# Shaping a nanobody against an O-methyltransferase

The target, an O-methyltransferase from Oscillatoriales: MDYLKFIEMLPQQYENWGTDSVKPCSDKFQEVLDRVQGTTTANLMQLINLAVSCLEPGEIYCEIGTYQGSSLIGALLDQGDRHAYGVDNFSEWDESSESYETLIENLTQFKVLDRVEFYNEDFERFLLDLRDRQPTPKVGVYFYDCAYDYRSQLIGLLFMKNFLADRALVIVNNGHWKTVQQAQKDFIAAHPECQAIAELSTVVGEATFGNGIQVLSWTSSSNNRYSAASEQNRDRQPVG

The starting nanobody, numbered sequentially rather than by an antibody scheme: EVQLVESGGGLVQAGGSLRLSCVASGILDKNSQQAWYRQPPGNERDWVATIQGGLTVYADSVKGRFTVSRDNAKNTLYLQMNSLEPEDTATYYCWDAAERIWGQGTLVTVSS

Backbone model:
Amino acid sequence: MDYLKFIEMLPQQYENWGTDSVKPCSDKFQEVLDRVQGTTTANLMQLINLAVSCLEPGEIYCEIGTYQGSSLIGALLDQGDRHAYGVDNFSEWDESSESYETLIENLTQFKVLDRVEFYNEDFERFLLDLRDRQPTPKVGVYFYDCAYDYRSQLIGLLFMKNFLADRALVIVNNGHWKTVQQAQKDFIAAHPECQAIAELSTVVGEATFGNGIQVLSWTSSSNNRYSAASEQNRDRQPVG
Amino acid sequence: EVQLVESGGGLVQAGGSLRLSCVASGILDKNSQQAWYRQPPGNERDWVATIQGGLTVYADSVKGRFTVSRDNAKNTLYLQMNSLEPEDTATYYCWDAAERIWGQGTLVTVSS
Repeated sequence: MDYLKFIEMLPQQYENWGTDSVKPCSDKFQEVLDRVQGTTTANLMQLINLAVSCLEPGEIYCEIGTYQGSSLIGALLDQGDRHAYGVDNFSEWDESSESYETLIENLTQFKVLDRVEFYNEDFERFLLDLRDRQPTPKVGVYFYDCAYDYRSQLIGLLFMKNFLADRALVIVNNGHWKTVQQAQKDFIAAHPECQAIAELSTVVGEATFGNGIQVLSWTSSSNNRYSAASEQNRDRQPVG
Repeated sequence: EVQLVESGGGLVQAGGSLRLSCVASGILDKNSQQAWYRQPPGNERDWVATIQGGLTVYADSVKGRFTVSRDNAKNTLYLQMNSLEPEDTATYYCWDAAERIWGQGTLVTVSS
């Protein structure tokens, strides 16, 4: 996925960017919030939706922590034939098939079900099972919205890295927690392919970006020379 | 490459029953999400029912009348349709999430 384009376009998706009144220019994400239970925000859905719009052909969006589908729906609105993996075992919210039924109903209501491959399982198991997939998936945009303890956070990064596309975006919820911050610092320190490129904080008294959003770029080691060539081609763009 | 083939469509009177089948030409992931959709004449494709790992979910318009089931040994997805109504008239399609494939469709016509 083209994370340079993502960063360039991100402020243009919002009214009042950089203020405590920030909101998406589109009202379609508010419709999702009105109809689907969850803790996500319209601002986060817009961010993920833009990221998905920057996927290369054959790349997918992958979300850990789907719950009743609000962020997954937000990611896929107006995205054509783009495909997603969704993962949840519903252990943190309820203990019945009711959450699965609600998820499916919500996905059909927004007409995105046929672009979603859902995995009703523990995320660590899901990540281990991806190794056996044929063809191996190429994840261009990865959203981690599950357990925020250090171990779970680090596993979510370590196990997913092998399925990331050559250029990928990693979005991590709950960035306010020291455990989440520490897992990212440790992962980045061990992986020169990964860089922190944005941190989106919640303003006091407002849920603008929820519990804080961390945005990381991934560039495979074999692709570092390609990144330099892309930067050279960008300098030749007609805008400046 | 795996293909899905629907069968069992036809003309039926209101109040009648039909059973649709969807046979896969190869082995599917047994844990894959599978679904039935239908496209009424001149309309968009609508979701009907989903099955995954023994869990089933139905559109409100078909709850209590339709039953989705799967026979993994036969690589076959079924839709049992009871108490059929003229508004059930559509081309019915099966879908598999893991392979990202659709069947060719089978026409169901319900006469009043």

Every structure here, and every verdict on binding, is computed rather than measured.

## CDR2 and CDR3

What happens if the binder takes D to E at position 29, L to R at 55, A to G at 97 and A to E at 98? D29 has no steady partner, L55 rests on target Y100, A97 on target E117, and A98 grazes target E117 and R133.

Result: Predicted binding is much weaker. R55 still meets Y100 and E98 makes a backbone hydrogen bond to R133, but G97 nearly loses E117, and binder Q33 loses its hydrogen bond to target V116. These losses may outweigh the gain.

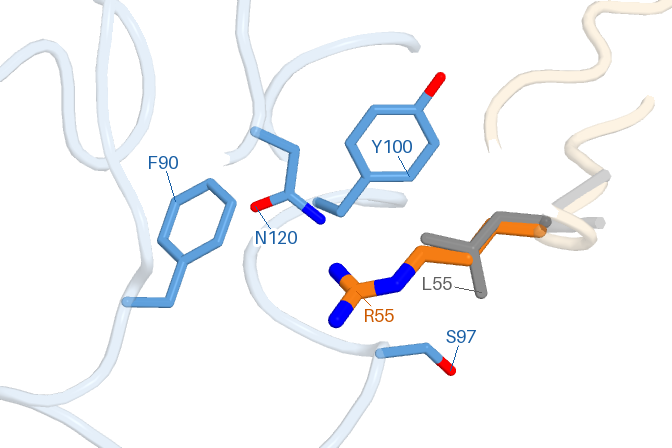
L to R at position 55, with the old side chain gray, the new one orange, and target residues including Y100 and N120 blue. In every panel, a dashed line is a polar contact in that particular model; the text follows the consensus of the predictions, so the two can differ.

How does the starting design respond to L to D at position 55, V to S at 57, A to H at 98 and R to G at 100? Alongside L55, V57 lies against target Y100, E101 and I104. A98 makes only glancing contact, while binder R100 leans on and hydrogen-bonds to target H83.

Result: The calculation strongly disfavors the set and cannot place the binder reliably. Stripping contacts from two loops at once is a plausible cause.

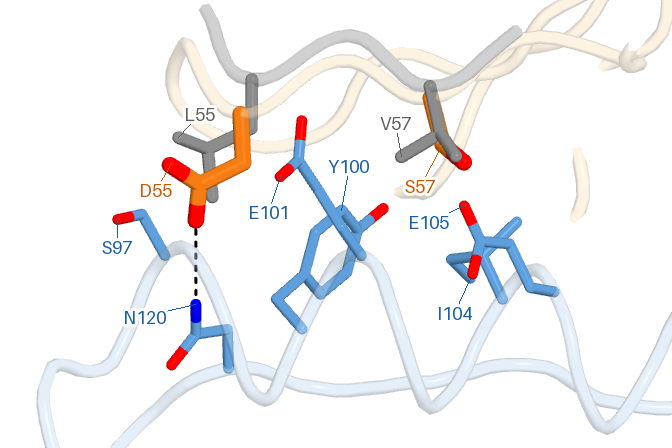
V to S at position 57 and L to D at 55, near target Y100, E101 and I104.

What about D to N at position 29, Q to M at 52, L to K at 55 and A to L at 97? D29 is unengaged, L55 and A97 touch target Y100 and E117 respectively, and Q52 hydrogen-bonds to both Y100 and the backbone of target F118.

Result: This variant is predicted to bind far more weakly, and its placement is uncertain. Methionine cannot reproduce glutamine's hydrogen bonds, though any of the mutations could contribute.

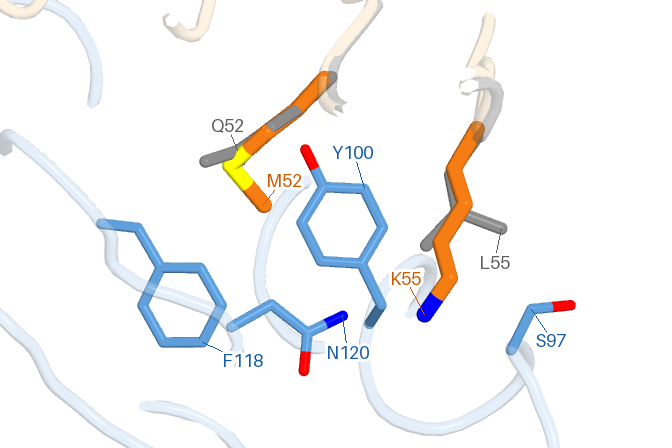
Q to M at position 52 and L to K at 55, laid onto the earlier pose beside target Y100 and F118.

Suppose we make L to D at position 55, against target Y100, and A to S at 98, at the fringe of target E117 and R133. What follows?

Result: The pair is expected to hurt. Both positions keep their contacts, so these do not explain the decline.

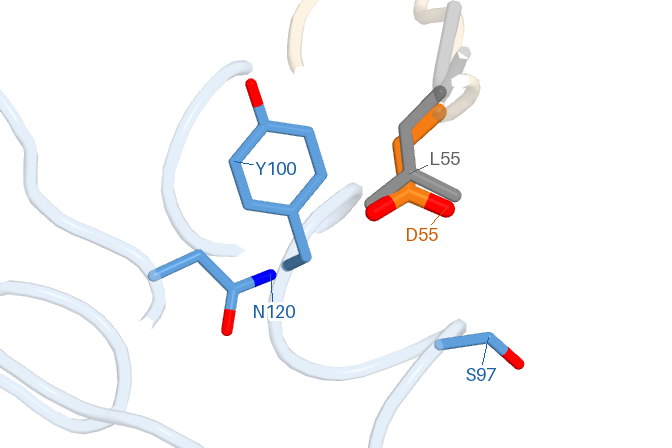
L to D at position 55, beside target S97, Y100 and N120.

What do T to A at position 56 and V to A at 57 do? T56 brushes target E101, while V57 covers target Y100, E101 and I104.

Result: They are strongly disfavored by the calculation. A56 only skims Y100 and E101, and A57 keeps E101 and I104 but gives up Y100. Binder Q52 also loses its hydrogen bond to Y100, and binder W102 leaves target D114. Binder L55 gains target S97, but binder D60 approaches the like-charged target E105. The smaller side chains may let the whole binder shift.

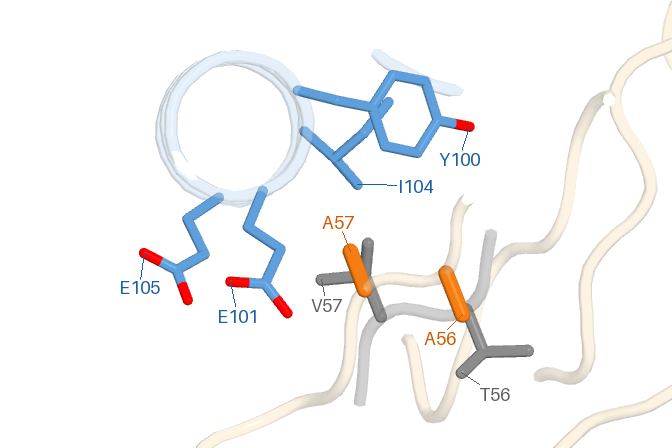
V to A at position 57 and T to A at 56, near target Y100, E101, I104 and E105.

How would you judge L to T at position 55, V to P at 57, W to F at 95 and R to P at 100? L55 and V57 sit on the helix bearing target Y100, W95 on target D114, and binder R100 on target H83.

Result: Predicted binding is much weaker, with no dependable arrangement of the complex. Proline restricts the backbone and may distort either loop.

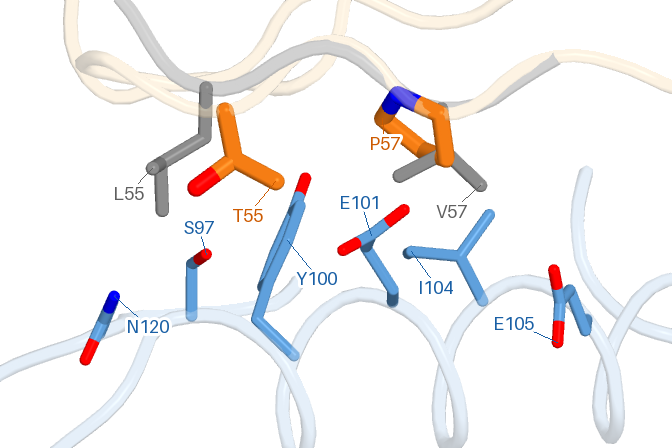
V to P at position 57 and L to T at 55, overlaid on the earlier pose near target Y100, E101 and I104.

And D to E at position 29, Q to R at 52, V to L at 57 and R to G at 100? D29 has no lasting contact, Q52 bridges target Y100 and F118, V57 meets the target helix, and binder R100 holds target H83.

Result: The combination is predicted to be very harmful. Its contacts cannot be read with confidence, but replacing the hydrogen-bonding Q52 and R100 together may be costly.

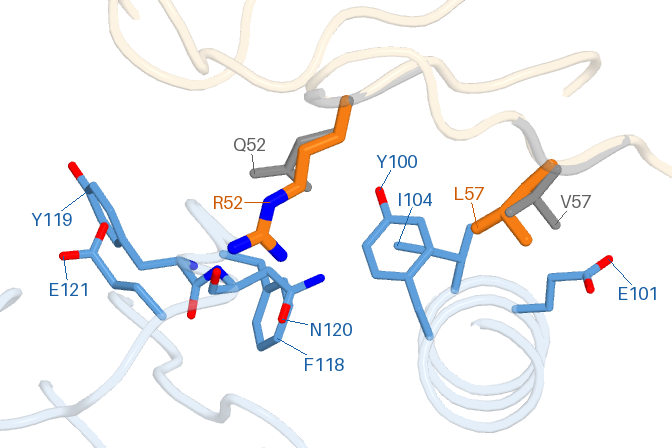
Q to R at position 52 and V to L at 57, placed on the earlier pose by target Y100, I104 and F118.

## CDR1 and the surrounding contacts

What does Q to L at position 33 do alone? In the starting design, still the best design so far, Q33 hydrogen-bonds to the backbone of target V116.

Result: The variant is predicted to bind more tightly, and L33 is carried forward. Leucine gives up the hydrogen bond and settles against target L113, which binder W47 no longer contacts. A hydrogen bond has to repay the cost of shedding water, so a nonpolar contact may be the better bargain here.

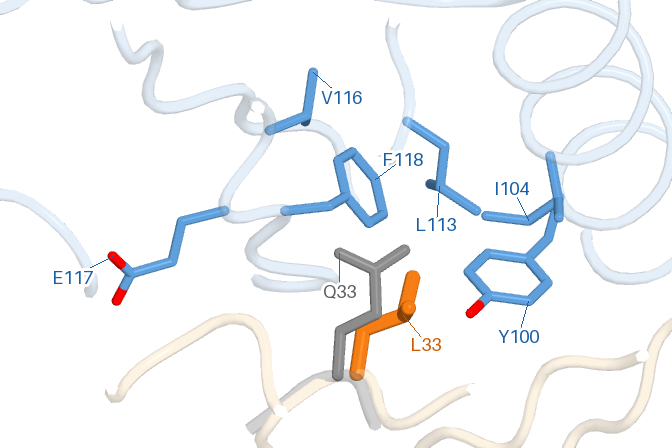
Q to L at position 33, among target L113, V116 and F118.

On this new base, what comes of D to N at position 29, T to I at 50, V to Y at 57 and R to L at 100? D29 is free of steady contact, T50 and V57 both touch target I104, and binder R100 engages target H83.

Result: The calculation strongly disfavors them and finds no trustworthy pose. Crowding at the helix and losing the bond to H83 are both possible causes.

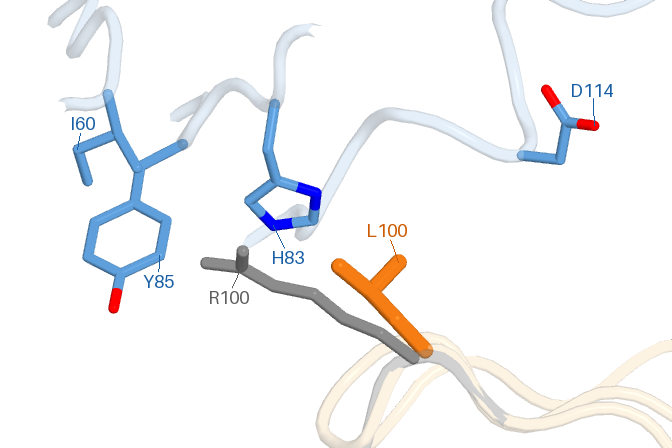
R to L at position 100, superimposed on the earlier pose near target H83 and Y85.

What if we make Q to L at position 52 and T to A at 56? Q52 bonds to target Y100 and F118, whereas T56 scarcely reaches target E101.

Result: Predicted binding is far weaker, and the binder's position is unresolved. Leucine's inability to make those hydrogen bonds is the likelier reason, although neither mutation is tested alone.

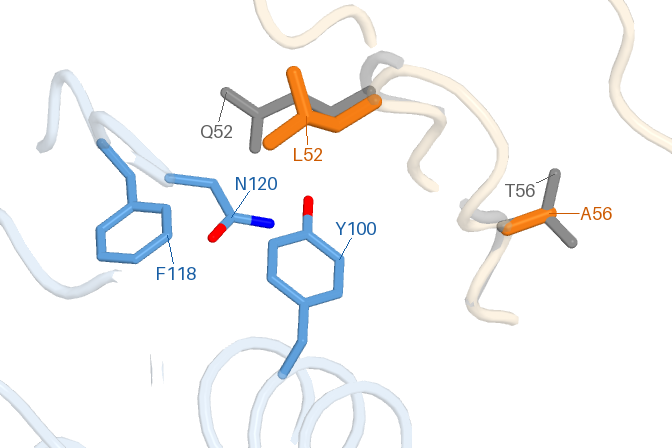
Q to L at position 52 and T to A at 56, laid onto the earlier pose by target Y100 and F118.

How does L to K at position 33 fare, where leucine rests against target L113?

Result: It is expected to hurt greatly, and no reliable complex emerges. Lysine probably brings a charge into nonpolar surroundings that cannot compensate for it.

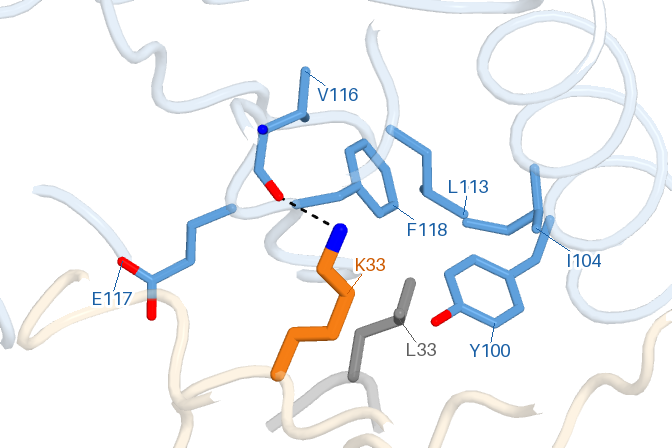
L to K at position 33, near target I104, L113 and F118.

What about W to Y at position 95, in CDR3? The tryptophan now lies across target L113 and D114.

Result: The variant is predicted to bind more weakly. Tyrosine stays on D114 and gains a hydrogen bond to its backbone, but loses L113. The broader ring seems to be worth more than the added bond.

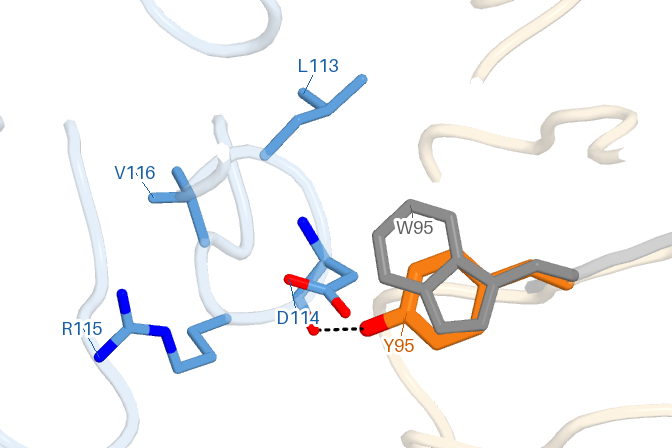
W to Y at position 95, beside target L113 and D114.

And L to I at position 33, again replacing the leucine that contacts target L113?

Result: The calculation disfavors it. Isoleucine contacts target F118 instead of L113. Since the two side chains are alike in size and both nonpolar, the branching pattern probably matters.

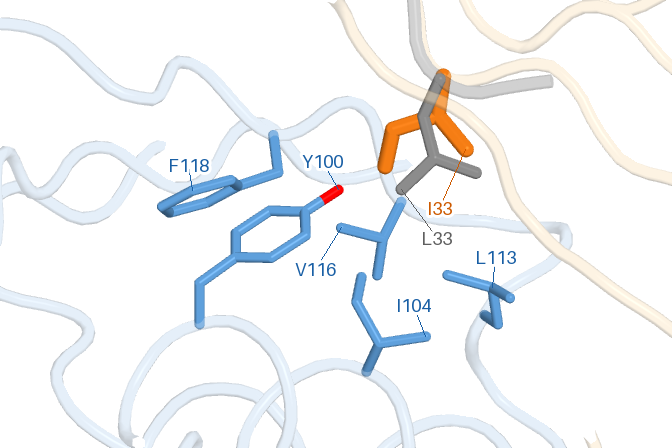
L to I at position 33, with target L113, V116 and F118.

## The rim and core of the interface

What is the effect of L to K at position 55 with A to S at 97? L55 lies on target Y100, and A97 now only brushes target H83, V116 and E117.

Result: Predicted binding is stronger, so both mutations join L33 in the best design so far. The contacts are unchanged and do not explain the gain or show which mutation provides it. K55 also appears in an earlier, strongly disfavored set, so a group's outcome need not apply to each member.

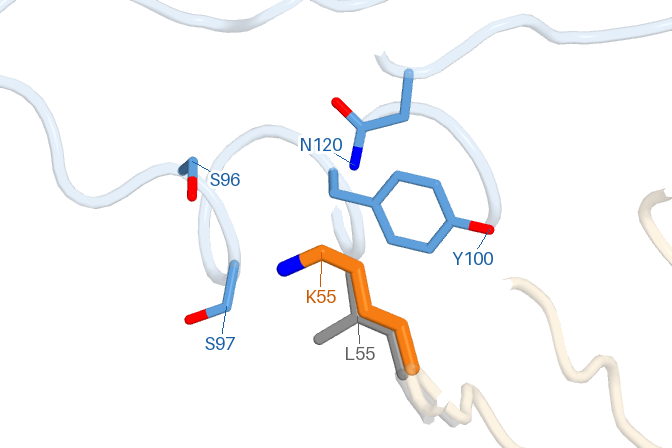
L to K at position 55, near target S96, S97 and Y100.

What happens with L to I at position 33 and S to A at 97? L33 meets target L113, while binder S97 lightly touches target H83, V116 and E117.

Result: The pair is predicted to be harmful. A97 keeps the same faint contacts, but I33 merely grazes target I104, L113, V116 and F118. A poorer fit would agree with the earlier isoleucine trial, though losing serine may also count.

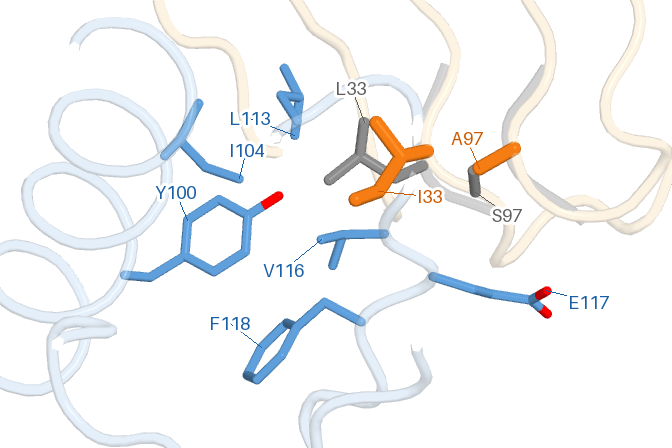
L to I at position 33 and S to A at 97, near target L113, V116 and E117.

How about L to G at position 33, Q to M at 52, K to V at 55 and W to Y at 95? L33 and W95 share target L113, while Q52 and K55 share target Y100.

Result: Much weaker binding is predicted, without a credible placement. The set probably removes both nonpolar contact around L113 and the hydrogen bonds of Q52.

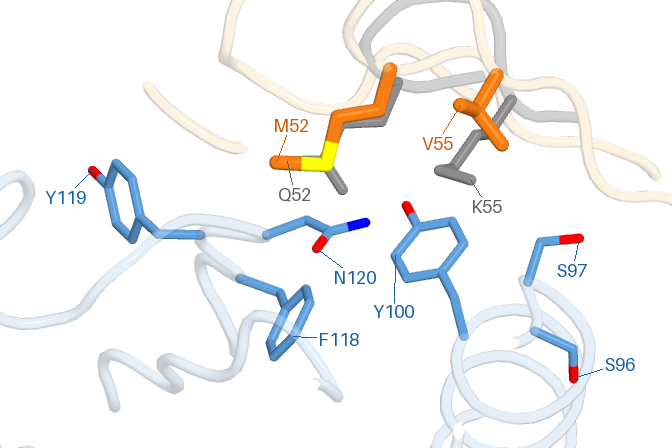
Q to M at position 52 and K to V at 55, beside target Y100, F118 and N120.

What would you expect from D to N at position 29, N to R at 31, G to D at 53 and A to Y at 98? The first three have no steady partner, and A98 just reaches target E117 and R133.

Result: The set is favored by the calculation and is kept. R31 forms a salt bridge with target E121 and a hydrogen bond to the backbone of target N120. Y98 lies against E117 and makes a backbone hydrogen bond to R133, while N29 and D53 remain unengaged. The longer side chains at 31 and 98 plausibly help by widening the interface, but no trial isolates either.

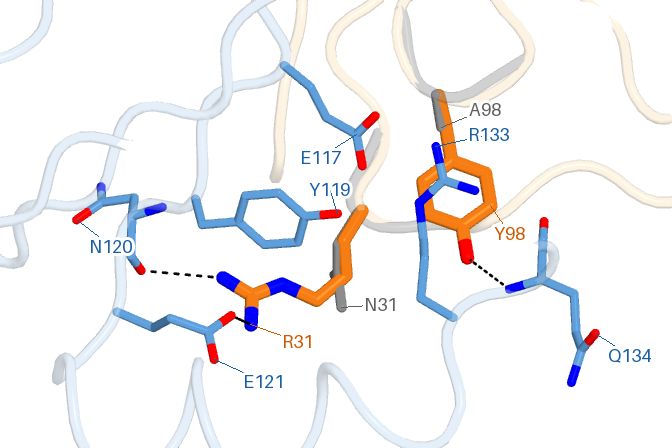
A to Y at position 98 and N to R at 31, with target E117, N120, E121 and R133.

## The whole interface

The best design overall carries N29, R31, L33, D53, K55, S97 and Y98. It is predicted to bind far more tightly than the start, through a confidently modelled interface.

Its sequence: EVQLVESGGGLVQAGGSLRLSCVASGILNKRSLQAWYRQPPGNERDWVATIQDGKTVYADSVKGRFTVSRDNAKNTLYLQMNSLEPEDTATYYCWDSYERIWGQGTLVTVSS

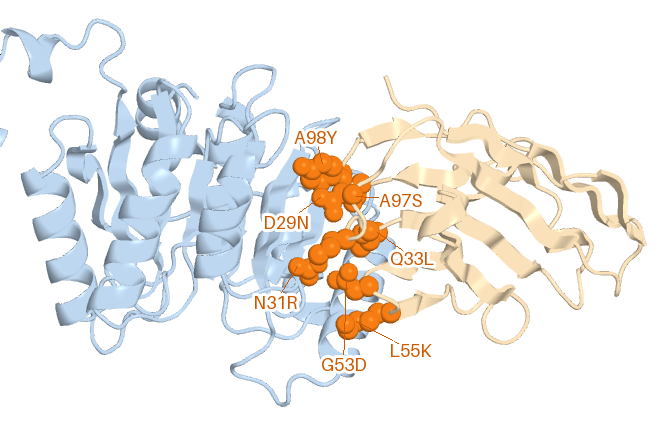
The final complex, with the target pale blue, the binder pale orange and side chains that differ from the start as orange spheres.

What does this target want from a binder? The predictions favor well-fitted nonpolar side chains: leucine at binder position 33 and tryptophan at 95 against target L113, with binder W47, T50 and V57 covering target I104. Polar contacts flank these, with binder Q52 bonding to target Y100 and F118, and binder R100 to target H83. Every set that replaces Q52, V57 or R100 is strongly disfavored, though none of them is changed alone.

At the rim, the predictions favor binder K55 together with S97, and the set that brings arginine at 31 to target E121 and tyrosine at 98 to target E117. They argue against lysine or isoleucine at 33, tyrosine at 95, and trimming the CDR2 side chains that cover the target helix.